Q: The target is the single-stranded DNA-binding protein from Actinoplanes, possibly one domain of it, and the binder is a nanobody. Here are the two sequences.
Target: MHQHILSGRLGRQPQLRFTNTSGAAVCNLALAHDRWIRDANDQWEKVGTQWYDVTVWGELAERCSEYAKGTKVIVNLRDDLKPRTFRRGDGTVGVALEVTANTVEAMQERQPKDDDAATEPPIDAYEPQEHELASAA
Starting nanobody: QVQLVESGGGLVQAGGSLRLSCAASGSIFSDLTMGWYRQAPGKQRDFLAVITDVGRIYYADSVKGRFTISRDNAKNTAYLQMNSLKVEDTAVYYCAARERGGLGFGYWGQGTQVTVSS

Here is the predicted structure of the unmutated complex.
């Protein structure tokens, strides 16, 4: 088992759902994680954005559904990371990482937001299954 | 141990209205998240509506605009107001409850039959 902790910005308003079987609350977060490097002039340059399709369950899902688009969060992710490919408008291939979070916390924001990263990969057809809930405790 | 008892089911004409009640006992009602589900014969159970312990409300798309969930914490009762009923709404309707901290609904009522005639 390994853990991943990262921060990112929500690319859309999260939507809360309830499963038909047990009524478990579930919410999917479209999380944009920007990568920055320092160039040779000691200036920050954004080199890319990694998208995560983060699933949260239970009361965490209910709390997360209250976040707005653009909210910056820190997440603790499980080791169930799966890649999903998609095609961008320019024909290039992107990868979104599907994963479940153990925790999500809103971060204090100190900079203006730019929503140029608001375009997100499609997250169609994937439905978290209730047997995945058993590992959430 | 939470116990849930549904009432208010019955036969109604298409286009009509019906109000279901769910009386809860055995726990602090204001700490419960309350939900409504239905199951038609030979089909899987369907989510309809939920009202959380803090009063947030969510509906399935199939009933949004026609059904209204509410709660009265003083009476330990949740309600489902069903308007503009259709024949396809015919099912057994279940009340469900989840305690604070739970992942899913752990308590279910016995169900009440709703039959919508054309």
């Amino acid at each position: 088992m390994h853990q991943h902790i990262l921060s990112g910005r929500l690319g859309r308003q999260p939507q809360l759902r309830f499963t038909n079987t047990s009524g478990a609350a579930v919410c999917n977060l479209a999380l944009a994680h920007d990568r920055w490097i320092r160039d040779a002039n000691d200036q920050w340059e954004k080199v890319g954005t990694q998208w995560y399709d983060v699933t949260v369950w239970g009361e965490l899902a209910e709390r997360c559904s209250e976040y707005a688009k653009g909210t910056k969060v820190i997440v603790n992710l499980r080791d169930d990371l799966k890649p999903r490919t998609f095609r961008r408008g320019d024909g290039t291939v992107g990868v979104a990482l599907e994963v479940t979070a153990n925790t999500v916390e809103a971060m204090q924001e100190r900079q203006p937001k730019d929503d140029d990263a608001a375009t997100e990969p499609p997250i169609d057809a994937y439905e978290p299954q209730e047997h995945e809930l058993a590992s959430a405790a | 141990q939470v116990q849930l008892v549904e009432s208010g089911g019955g036969l109604v004409q298409a286009g009509g209205s019906l109000r279901l009640s769910c009386a809860a006992s055995g726990s602090i009602f204001s700490d419960l998240t309350m939900g409504w589900y239905r199951q038609a014969p030979g089909k899987q159970r369907d989510f309809l509506a939920v009202i959380t312990d803090v009063g947030r409300i969510y509906y399935a798309d199939s009933v949004k605009g026609r059904f209204t969930i509410s709660r009265d914490n003083a009476k330990n009762t949740a309600y489902l107001q069903m308007n503009s009923l259709k024949v396809e709404d015919t099912a057994v309707y279940y009340c469900a409850a989840r305690e604070r901290g739970g992942l899913g609904f752990g308590y279910w009522g016995q169900g009440t039959q709703v039959t919508v005639s054309s």
Where does the nanobody sit, and how does it hold on?

A: It covers a target strand running through Leu16, Arg17, Phe18 and Thr19, the neighbouring strand at Gly23, Ala24 and Ala25, and a helix that offers Glu59, Glu62, Ser65 and Glu66. So the site is part greasy, part acidic. Residues are numbered sequentially along each chain. On the binder, framework residue Phe47 and CDR2 residues Val50 and Tyr58 pack on the target's Phe18. Arg56 in CDR2 and Arg98 in CDR3 form salt bridges with the target's Glu66 and Glu62. In CDR3, Leu103 and Phe105 pair backbone to backbone with the target's Ala25 and Ser22. Everything said here about binding, structures and outcomes alike, comes from computation; none of it has been measured.

Q: Take Y58N+R98K, one substitution in CDR2 and one in CDR3. Does this mutant bind the target less well than the starting design?

A: No, it is predicted to bind far better, and it becomes the incumbent. Tyr58 packed on the target's Leu16 and Phe18; Asn58 only grazes Gln15, Leu16 and Arg17. Lys98 keeps the salt bridge with the target's Glu62 and adds packing on Phe18. The whole pose shifts: the binder's Thr33 now packs on Phe18 and Arg56 reaches the backbone of Ser65, while Gly101 and Phe105 lose their backbone hydrogen bonds to Glu59 and Ser22. The gain may come from this new seating, but the two substitutions arrive together, so neither can claim it.

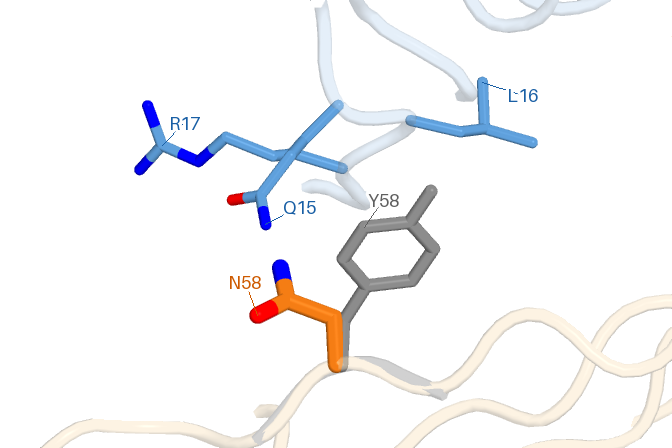
Close-up of Y58N, with the old side chain in gray, the new one in orange, and the target's Gln15, Leu16 and Arg17 in blue. These views use one predicted model apiece and draw its polar contacts as dashes; the text counts only contacts that most of the models share.

Q: Next is F105V, in CDR3. If it were adopted, would it be worth keeping for binding purposes?

A: Yes, binding is predicted to improve with it, and the mutant is the new incumbent. Val105 does what Phe105 did in the shifted pose: it packs on the target's Phe18 and Gly23 and pairs with Gly23 through its backbone. The differences lie around it. The binder's Tyr37 now packs on Phe18, Phe47 on Arg17, and Val50 on Leu16, at the cost of Arg56's hydrogen bond to the backbone of Ser65. A likely reason is size: the smaller side chain may let its neighbours settle closer.

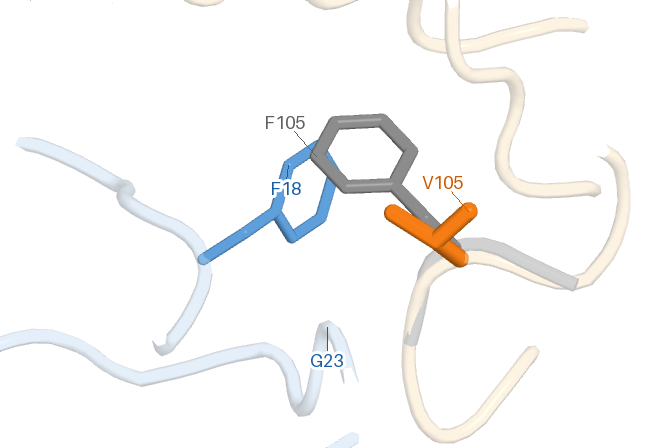
Close-up of F105V, with the target's Phe18 and Gly23.

Q: Now L103Q+V105I, both in CDR3. Does the pair render the binder less effective at binding the target?

A: Yes, less effective by prediction, so the incumbent stays. Residue 103 still pairs with the backbone of the target's Ala25, and Gln103 adds packing on Gly58. Ile105 repeats Val105's contacts with Phe18 and Gly23. What goes missing is nearby: Tyr37 no longer packs on Phe18, and Val50 and Thr52 both come off Leu16. The bulkier Ile105 may push these neighbours away, though the pair leaves the blame unassigned.

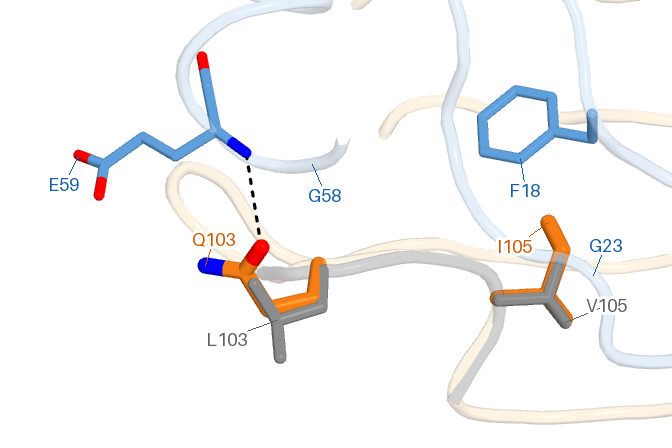
Close-up of L103Q and V105I, with the target's Phe18, Gly23, Gly58 and Glu59.

Q: R56K swaps one positively charged CDR2 residue for another. Does this mutant bind less well than the incumbent?

A: No, about as well, according to the modelling, and the incumbent is kept. Arg56 packs on the target's Gln13 and hydrogen-bonds to the backbone of Glu66. Lys56 makes only light contact with Gln13, Ser65 and Glu66. The positive charge near acidic Glu66 is preserved, which may be enough to offset the looser fit.

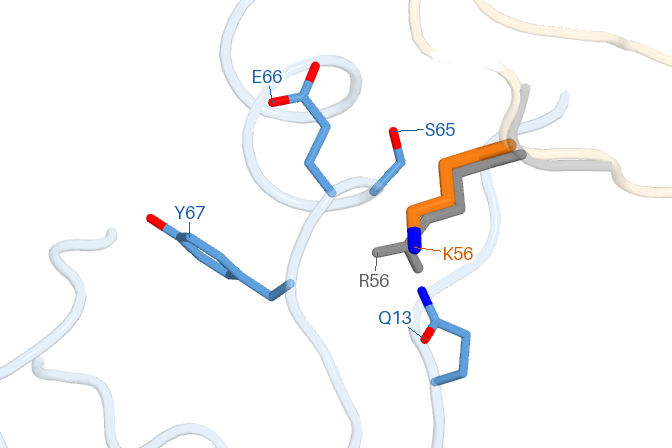
Close-up of R56K, with the target's Gln13, Ser65, Glu66 and Tyr67.

Q: What about V50Q+I57H, both in CDR2? If adopted, would they be worth keeping for binding purposes?

A: No, predicted binding declines sharply, and the incumbent stands. Val50 packs on the target's Leu16 and Phe18, whereas Ile57 merely brushes Gln15. The mutant yields no binding pose that can be trusted, so there are no new contacts to read. Polar Gln50 would be a poor match for the greasy pair Val50 covers, which is a plausible reason, but His57 came along and its share is unknown.

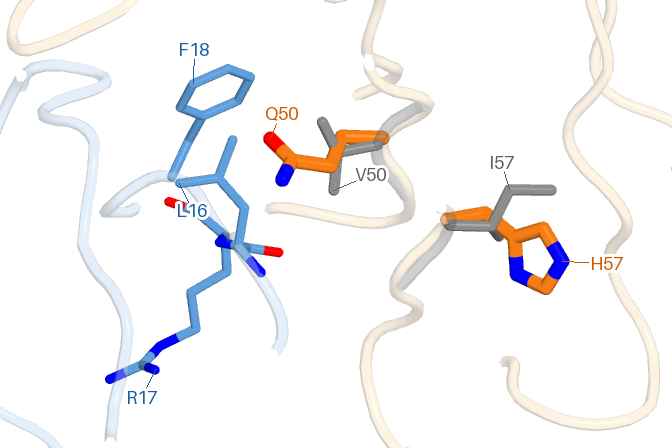
Close-up of V50Q and I57H, the mutant laid onto the earlier design's pose, with the target's Leu16, Arg17 and Phe18.

Q: V54K+G104Q puts a charged residue in CDR2 and a polar one in CDR3. Does that render the binder less effective at binding the target?

A: No, more effective, the predictions say, and this mutant becomes the incumbent. Val54 packed on the target's Glu66; Lys54 does too, now with a charge opposite to the glutamate's. Gly104 only skimmed Gly23, Ala24 and Ala25, while Gln104 packs on Ala24. The binder's Arg56 also gains a salt bridge with Glu66. More positive charge near that glutamate and a fuller contact at Ala24 both look helpful, but they were not tested apart.

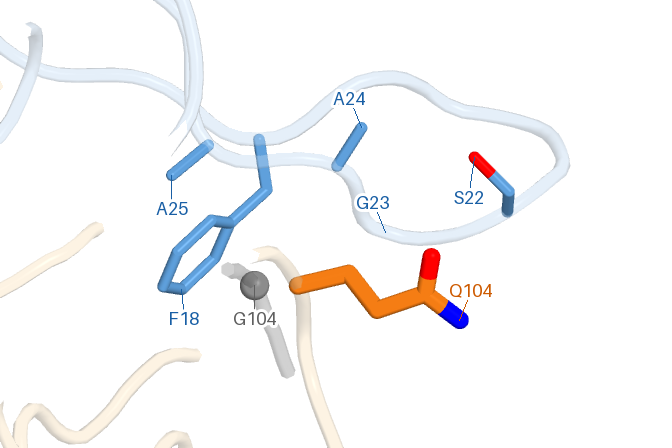
Close-up of G104Q, with the target's Phe18, Ser22, Gly23, Ala24 and Ala25.

Q: Consider G102N, in CDR3. Does this mutant bind the target less well than the incumbent?

A: Yes, less well in the computed ranking, so the incumbent remains. Asn102 touches the target's Gly58 and Glu59 as lightly as Gly102 did. The only other change is that the binder's Asp53 is no longer close to Glu62, a negative charge it should be glad to leave. The contacts therefore don't explain the decline.

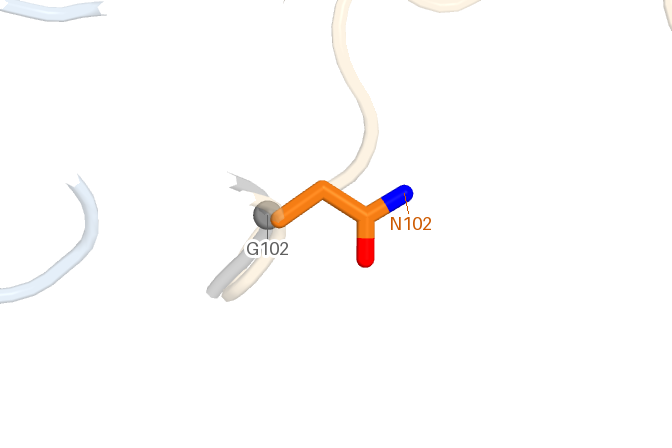
Close-up of G102N, where no target residue is near enough to be drawn.

Q: V105Y brings an aromatic ring back to position 105. If it were adopted, would it be worth keeping for binding purposes?

A: No, binding is expected to decline severely, and the incumbent is unchanged. Val105 packs on the target's Phe18 and Gly23 and pairs with Gly23's backbone. With Tyr105, no reliable pose emerges. Size is the likely problem, which fits the earlier gain when Phe105 gave way to valine.

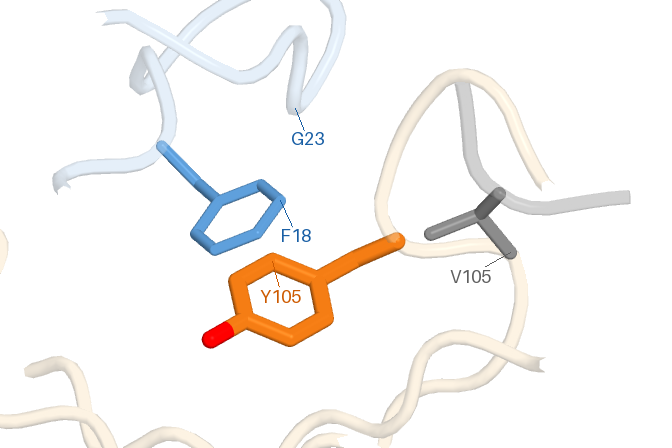
Close-up of V105Y, with the target's Phe18 and Gly23.

Q: K54D+Q104G reverses the charge at 54 and restores glycine at 104. Does it render the binder less effective at binding the target?

A: Yes, less effective in the model, and the incumbent holds. Lys54 packs on the target's Glu66, but Asp54 has no steady contact, as might be expected of one negative charge facing another. Gly104 drops from packing on Ala24 to light touches on Gly23, Ala24 and Ala25. The binder's Arg56 picks up hydrogen bonds to Ser65 but loses the one to Glu66's backbone, and Val50 comes off Leu16. How much each substitution costs is not separable.

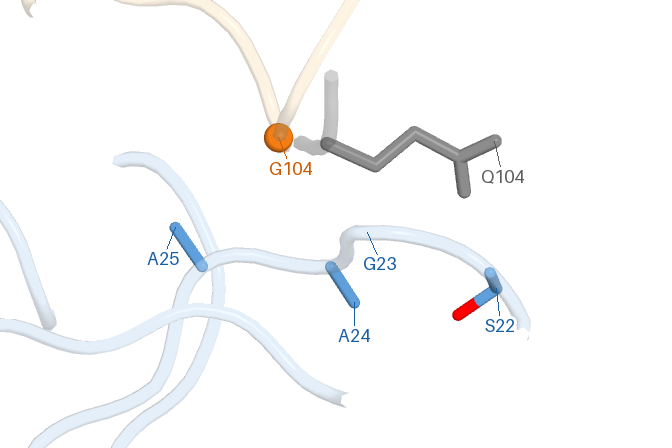
Close-up of Q104G, with the target's Ser22, Gly23, Ala24 and Ala25.

Q: V50P+N58R changes two CDR2 positions. Does this mutant bind less well than the incumbent?

A: Yes, less well, as predicted, so it is not carried forward. Val50 packs on the target's Leu16 and Phe18; Pro50 barely reaches Leu16. Asn58 packs on Gln15 and hydrogen-bonds to the backbone of Leu16, while Arg58 packs on Gln15 and Arg17. New polar contacts appear, including a salt bridge from the binder's Lys54 to Glu66, although Arg56 gives up its own. Lost greasy contact at 50 and two like charges meeting at Arg17 are both plausible causes.

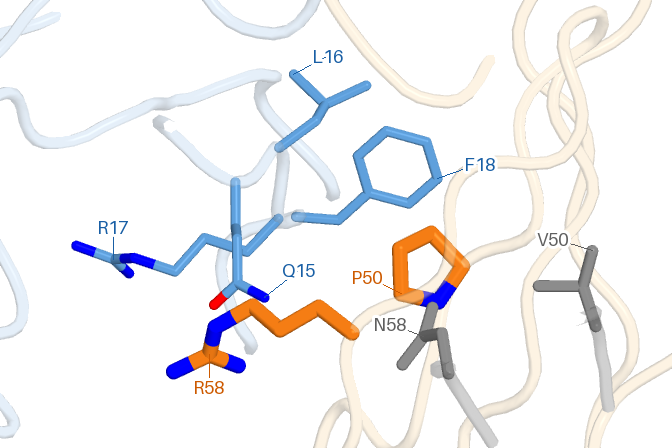
Close-up of V50P and N58R, with the target's Gln15, Leu16, Arg17 and Phe18.

Q: Q104L replaces a polar CDR3 side chain with a greasy one of similar size. If adopted, would it be worth keeping for binding purposes?

A: No, predicted binding falls steeply, and the incumbent stays. Gln104 packs on the target's Ala24, but with Leu104 no dependable pose is found. Since size hardly changes, the loss of polarity is the likelier culprit. Even so, packing on an alanine doesn't by itself show why leucine should fail so badly.

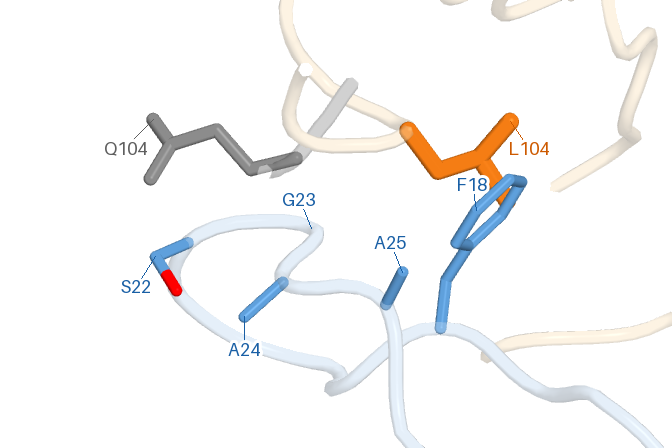
Close-up of Q104L, the mutant laid onto the earlier design's pose, with the target's Phe18, Ser22, Gly23, Ala24 and Ala25.

Q: And R56H+I57V, side by side in CDR2? Does the pair render the binder less effective at binding the target?

A: No, about equally effective by prediction, with the incumbent retained. Arg56 has a salt bridge with the target's Glu66 and a hydrogen bond to its backbone. His56 packs on Glu66 and hydrogen-bonds to Gln13 instead. Val57 brushes Gln15 just as Ile57 did. Meanwhile the binder's Lys54 forms a salt bridge with Glu66, which may make up for the one Arg56 gave.

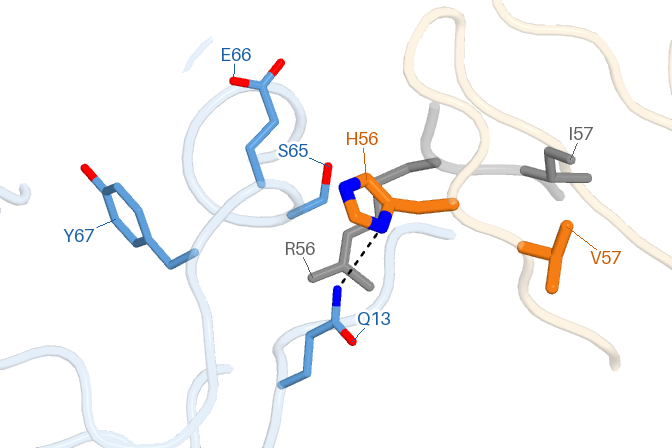
Close-up of R56H and I57V, with the target's Gln13, Ser65, Glu66 and Tyr67.

Q: T52I enlarges a small CDR2 side chain. Does this mutant bind the target less well than the incumbent?

A: Yes, less well, the modelling suggests, so the incumbent keeps its place. Thr52 packs on the target's Leu16, while Ile52 packs on Glu66, a greasy side chain against a charged one. The binder's Arg56 loses its salt bridge with Glu66, and Gly101 loses its backbone hydrogen bond to Glu62. Thr33 does gain a hydrogen bond to Glu62, and Arg56 one to Gln13. The bulkier isoleucine probably disturbs the charged contacts around it.

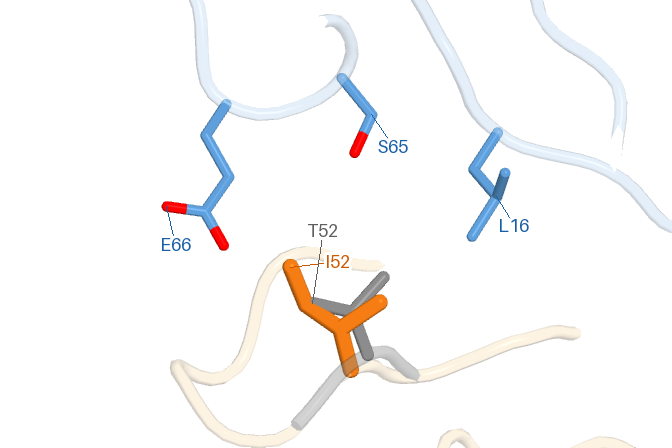
Close-up of T52I, with the target's Leu16, Ser65 and Glu66.

Q: L103G strips the side chain from a CDR3 residue. If adopted, would it be worth keeping for binding purposes?

A: Not especially; predicted binding barely changes, and the incumbent stays. Leu103's listed contact is backbone pairing with the target's Ala25, and Gly103 keeps it. Elsewhere the binder's Lys54 takes over the salt bridge with Glu66 from Arg56, which turns to Gln13, and Lys98 stops packing on Ala25. The backbone seems to do most of the work here.

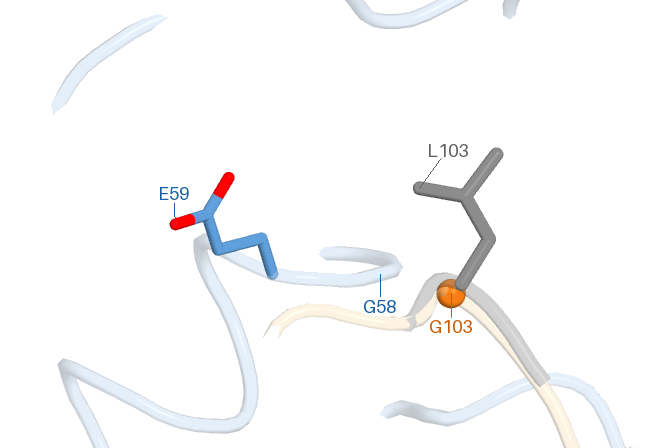
Close-up of L103G, with the target's Gly58 and Glu59.

Q: N58Y+K98R puts back the starting residues at both positions. Does that render the binder less effective at binding the target?

A: Yes, far less effective in the predictions, and the incumbent remains. Tyr58 packs on the target's Leu16 and Phe18, replacing Asn58's packing on Gln15 and hydrogen bond to Leu16's backbone. Arg98 keeps the salt bridge with Glu62 but loses Lys98's packing on Phe18 and Ala25. The pose shifts again: the binder's Thr33 and Tyr37 both come off Phe18, and Tyr37 also loses its hydrogen bond to Thr19's backbone. Asparagine and lysine appear to suit the better seating, though only as a pair.

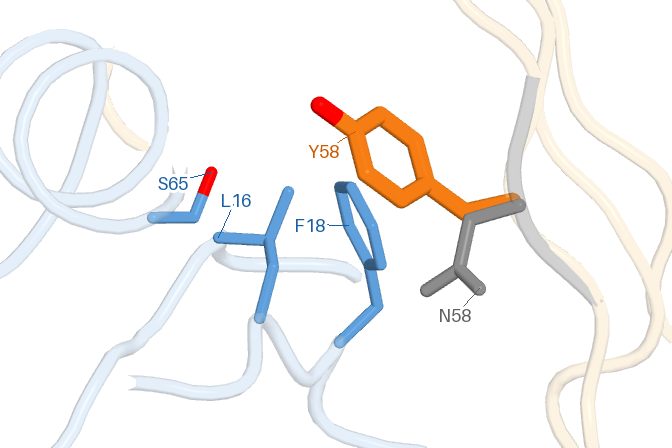
Close-up of N58Y, with the target's Leu16, Phe18 and Ser65.

Q: K54S+V105I pairs a CDR2 substitution with one in CDR3. Does this mutant bind less well than the incumbent?

A: Yes, much less well by prediction, so nothing is carried forward. Lys54 packs on the target's Glu66; Ser54 hydrogen-bonds to it but brings no positive charge. Ile105 matches Val105's contacts with Phe18 and Gly23. Tyr37 comes off Phe18, as it did when Ile105 appeared alongside Gln103. Lost charge and added bulk may both contribute, but the contacts look too little changed to account for so large a drop.

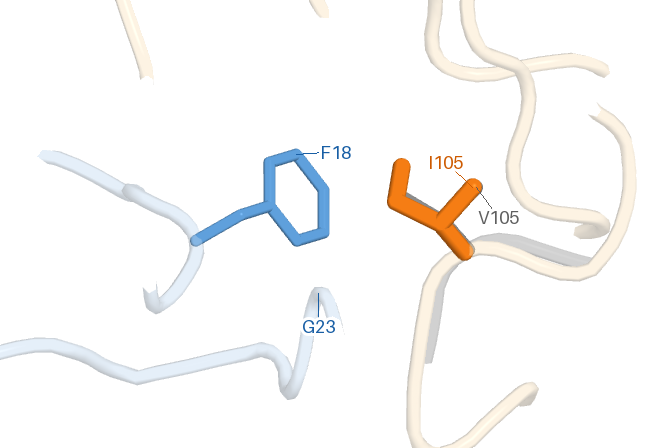
Close-up of V105I, with the target's Phe18 and Gly23.

Q: V50I+D53E lengthens two CDR2 side chains. If adopted, would they be worth keeping for binding purposes?

A: No, binding is predicted to decline, and the incumbent stands. Ile50 packs on the target's Leu16 and Phe18 as Val50 does, and on Arg17 as well. Asp53 sits near Glu62, a like charge; Glu53 sits near both Glu62 and Glu66. That extra repulsion is a reasonable suspect, though Ile50 is not cleared.

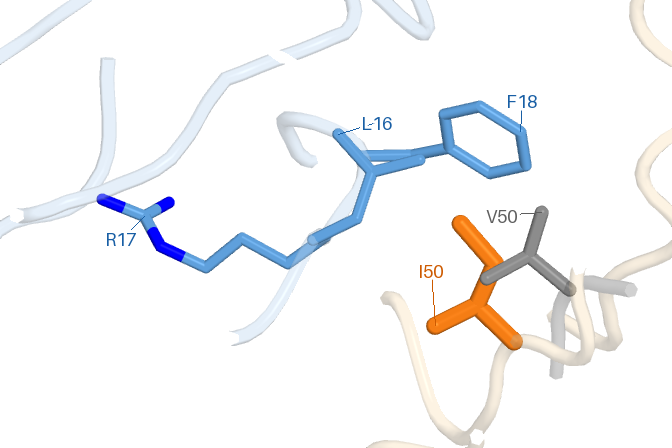
Close-up of V50I, with the target's Leu16, Arg17 and Phe18.

Q: Which design comes out best overall?

A: The mutant that brought in V54K+G104Q, which also carries Y58N, R98K and F105V. It is predicted to bind far better than the starting nanobody.
Best design: QVQLVESGGGLVQAGGSLRLSCAASGSIFSDLTMGWYRQAPGKQRDFLAVITDKGRINYADSVKGRFTISRDNAKNTAYLQMNSLKVEDTAVYYCAAKERGGLQVGYWGQGTQVTVSS

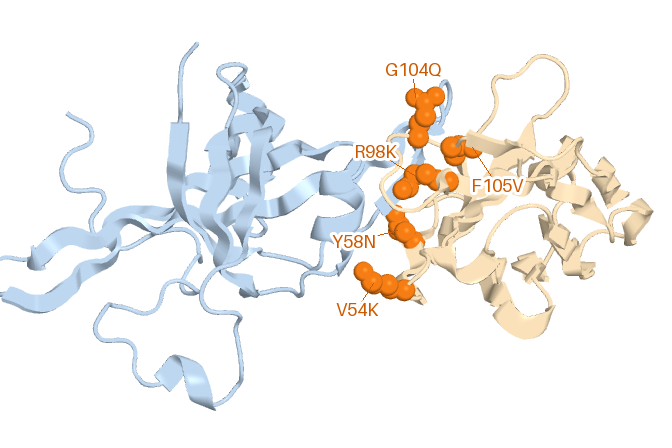
The whole complex, with the target in pale blue, the binder in pale orange, and the side chains that differ from the start as orange spheres.

Q: So what does this target want from a binder?

A: The predictions favor a compact greasy centre with positive charge at its edge. Around the target's Leu16 and Phe18, keep Val50 and Thr52: every replacement tried at 50 came with a decline, though always with a partner, and isoleucine at 52 did worse on its own. At 105, valine is favored over phenylalanine and tyrosine, and isoleucine appeared only in losing pairs. Facing the acidic helix, Lys98 pairs with Glu62 and Lys54 lies against Glu66; avoid a negative charge at 54, with the caveat that its substitutions were always paired. Position 56 is forgiving, since lysine alone, or histidine with a change at 57, ranks about level with arginine. Asn58 and Lys98 are best kept together. At 104, choose glutamine and avoid leucine. At 103 the backbone pairing with Ala25 matters more than the side chain, and at 102 glycine is preferred, for reasons the contacts don't reveal.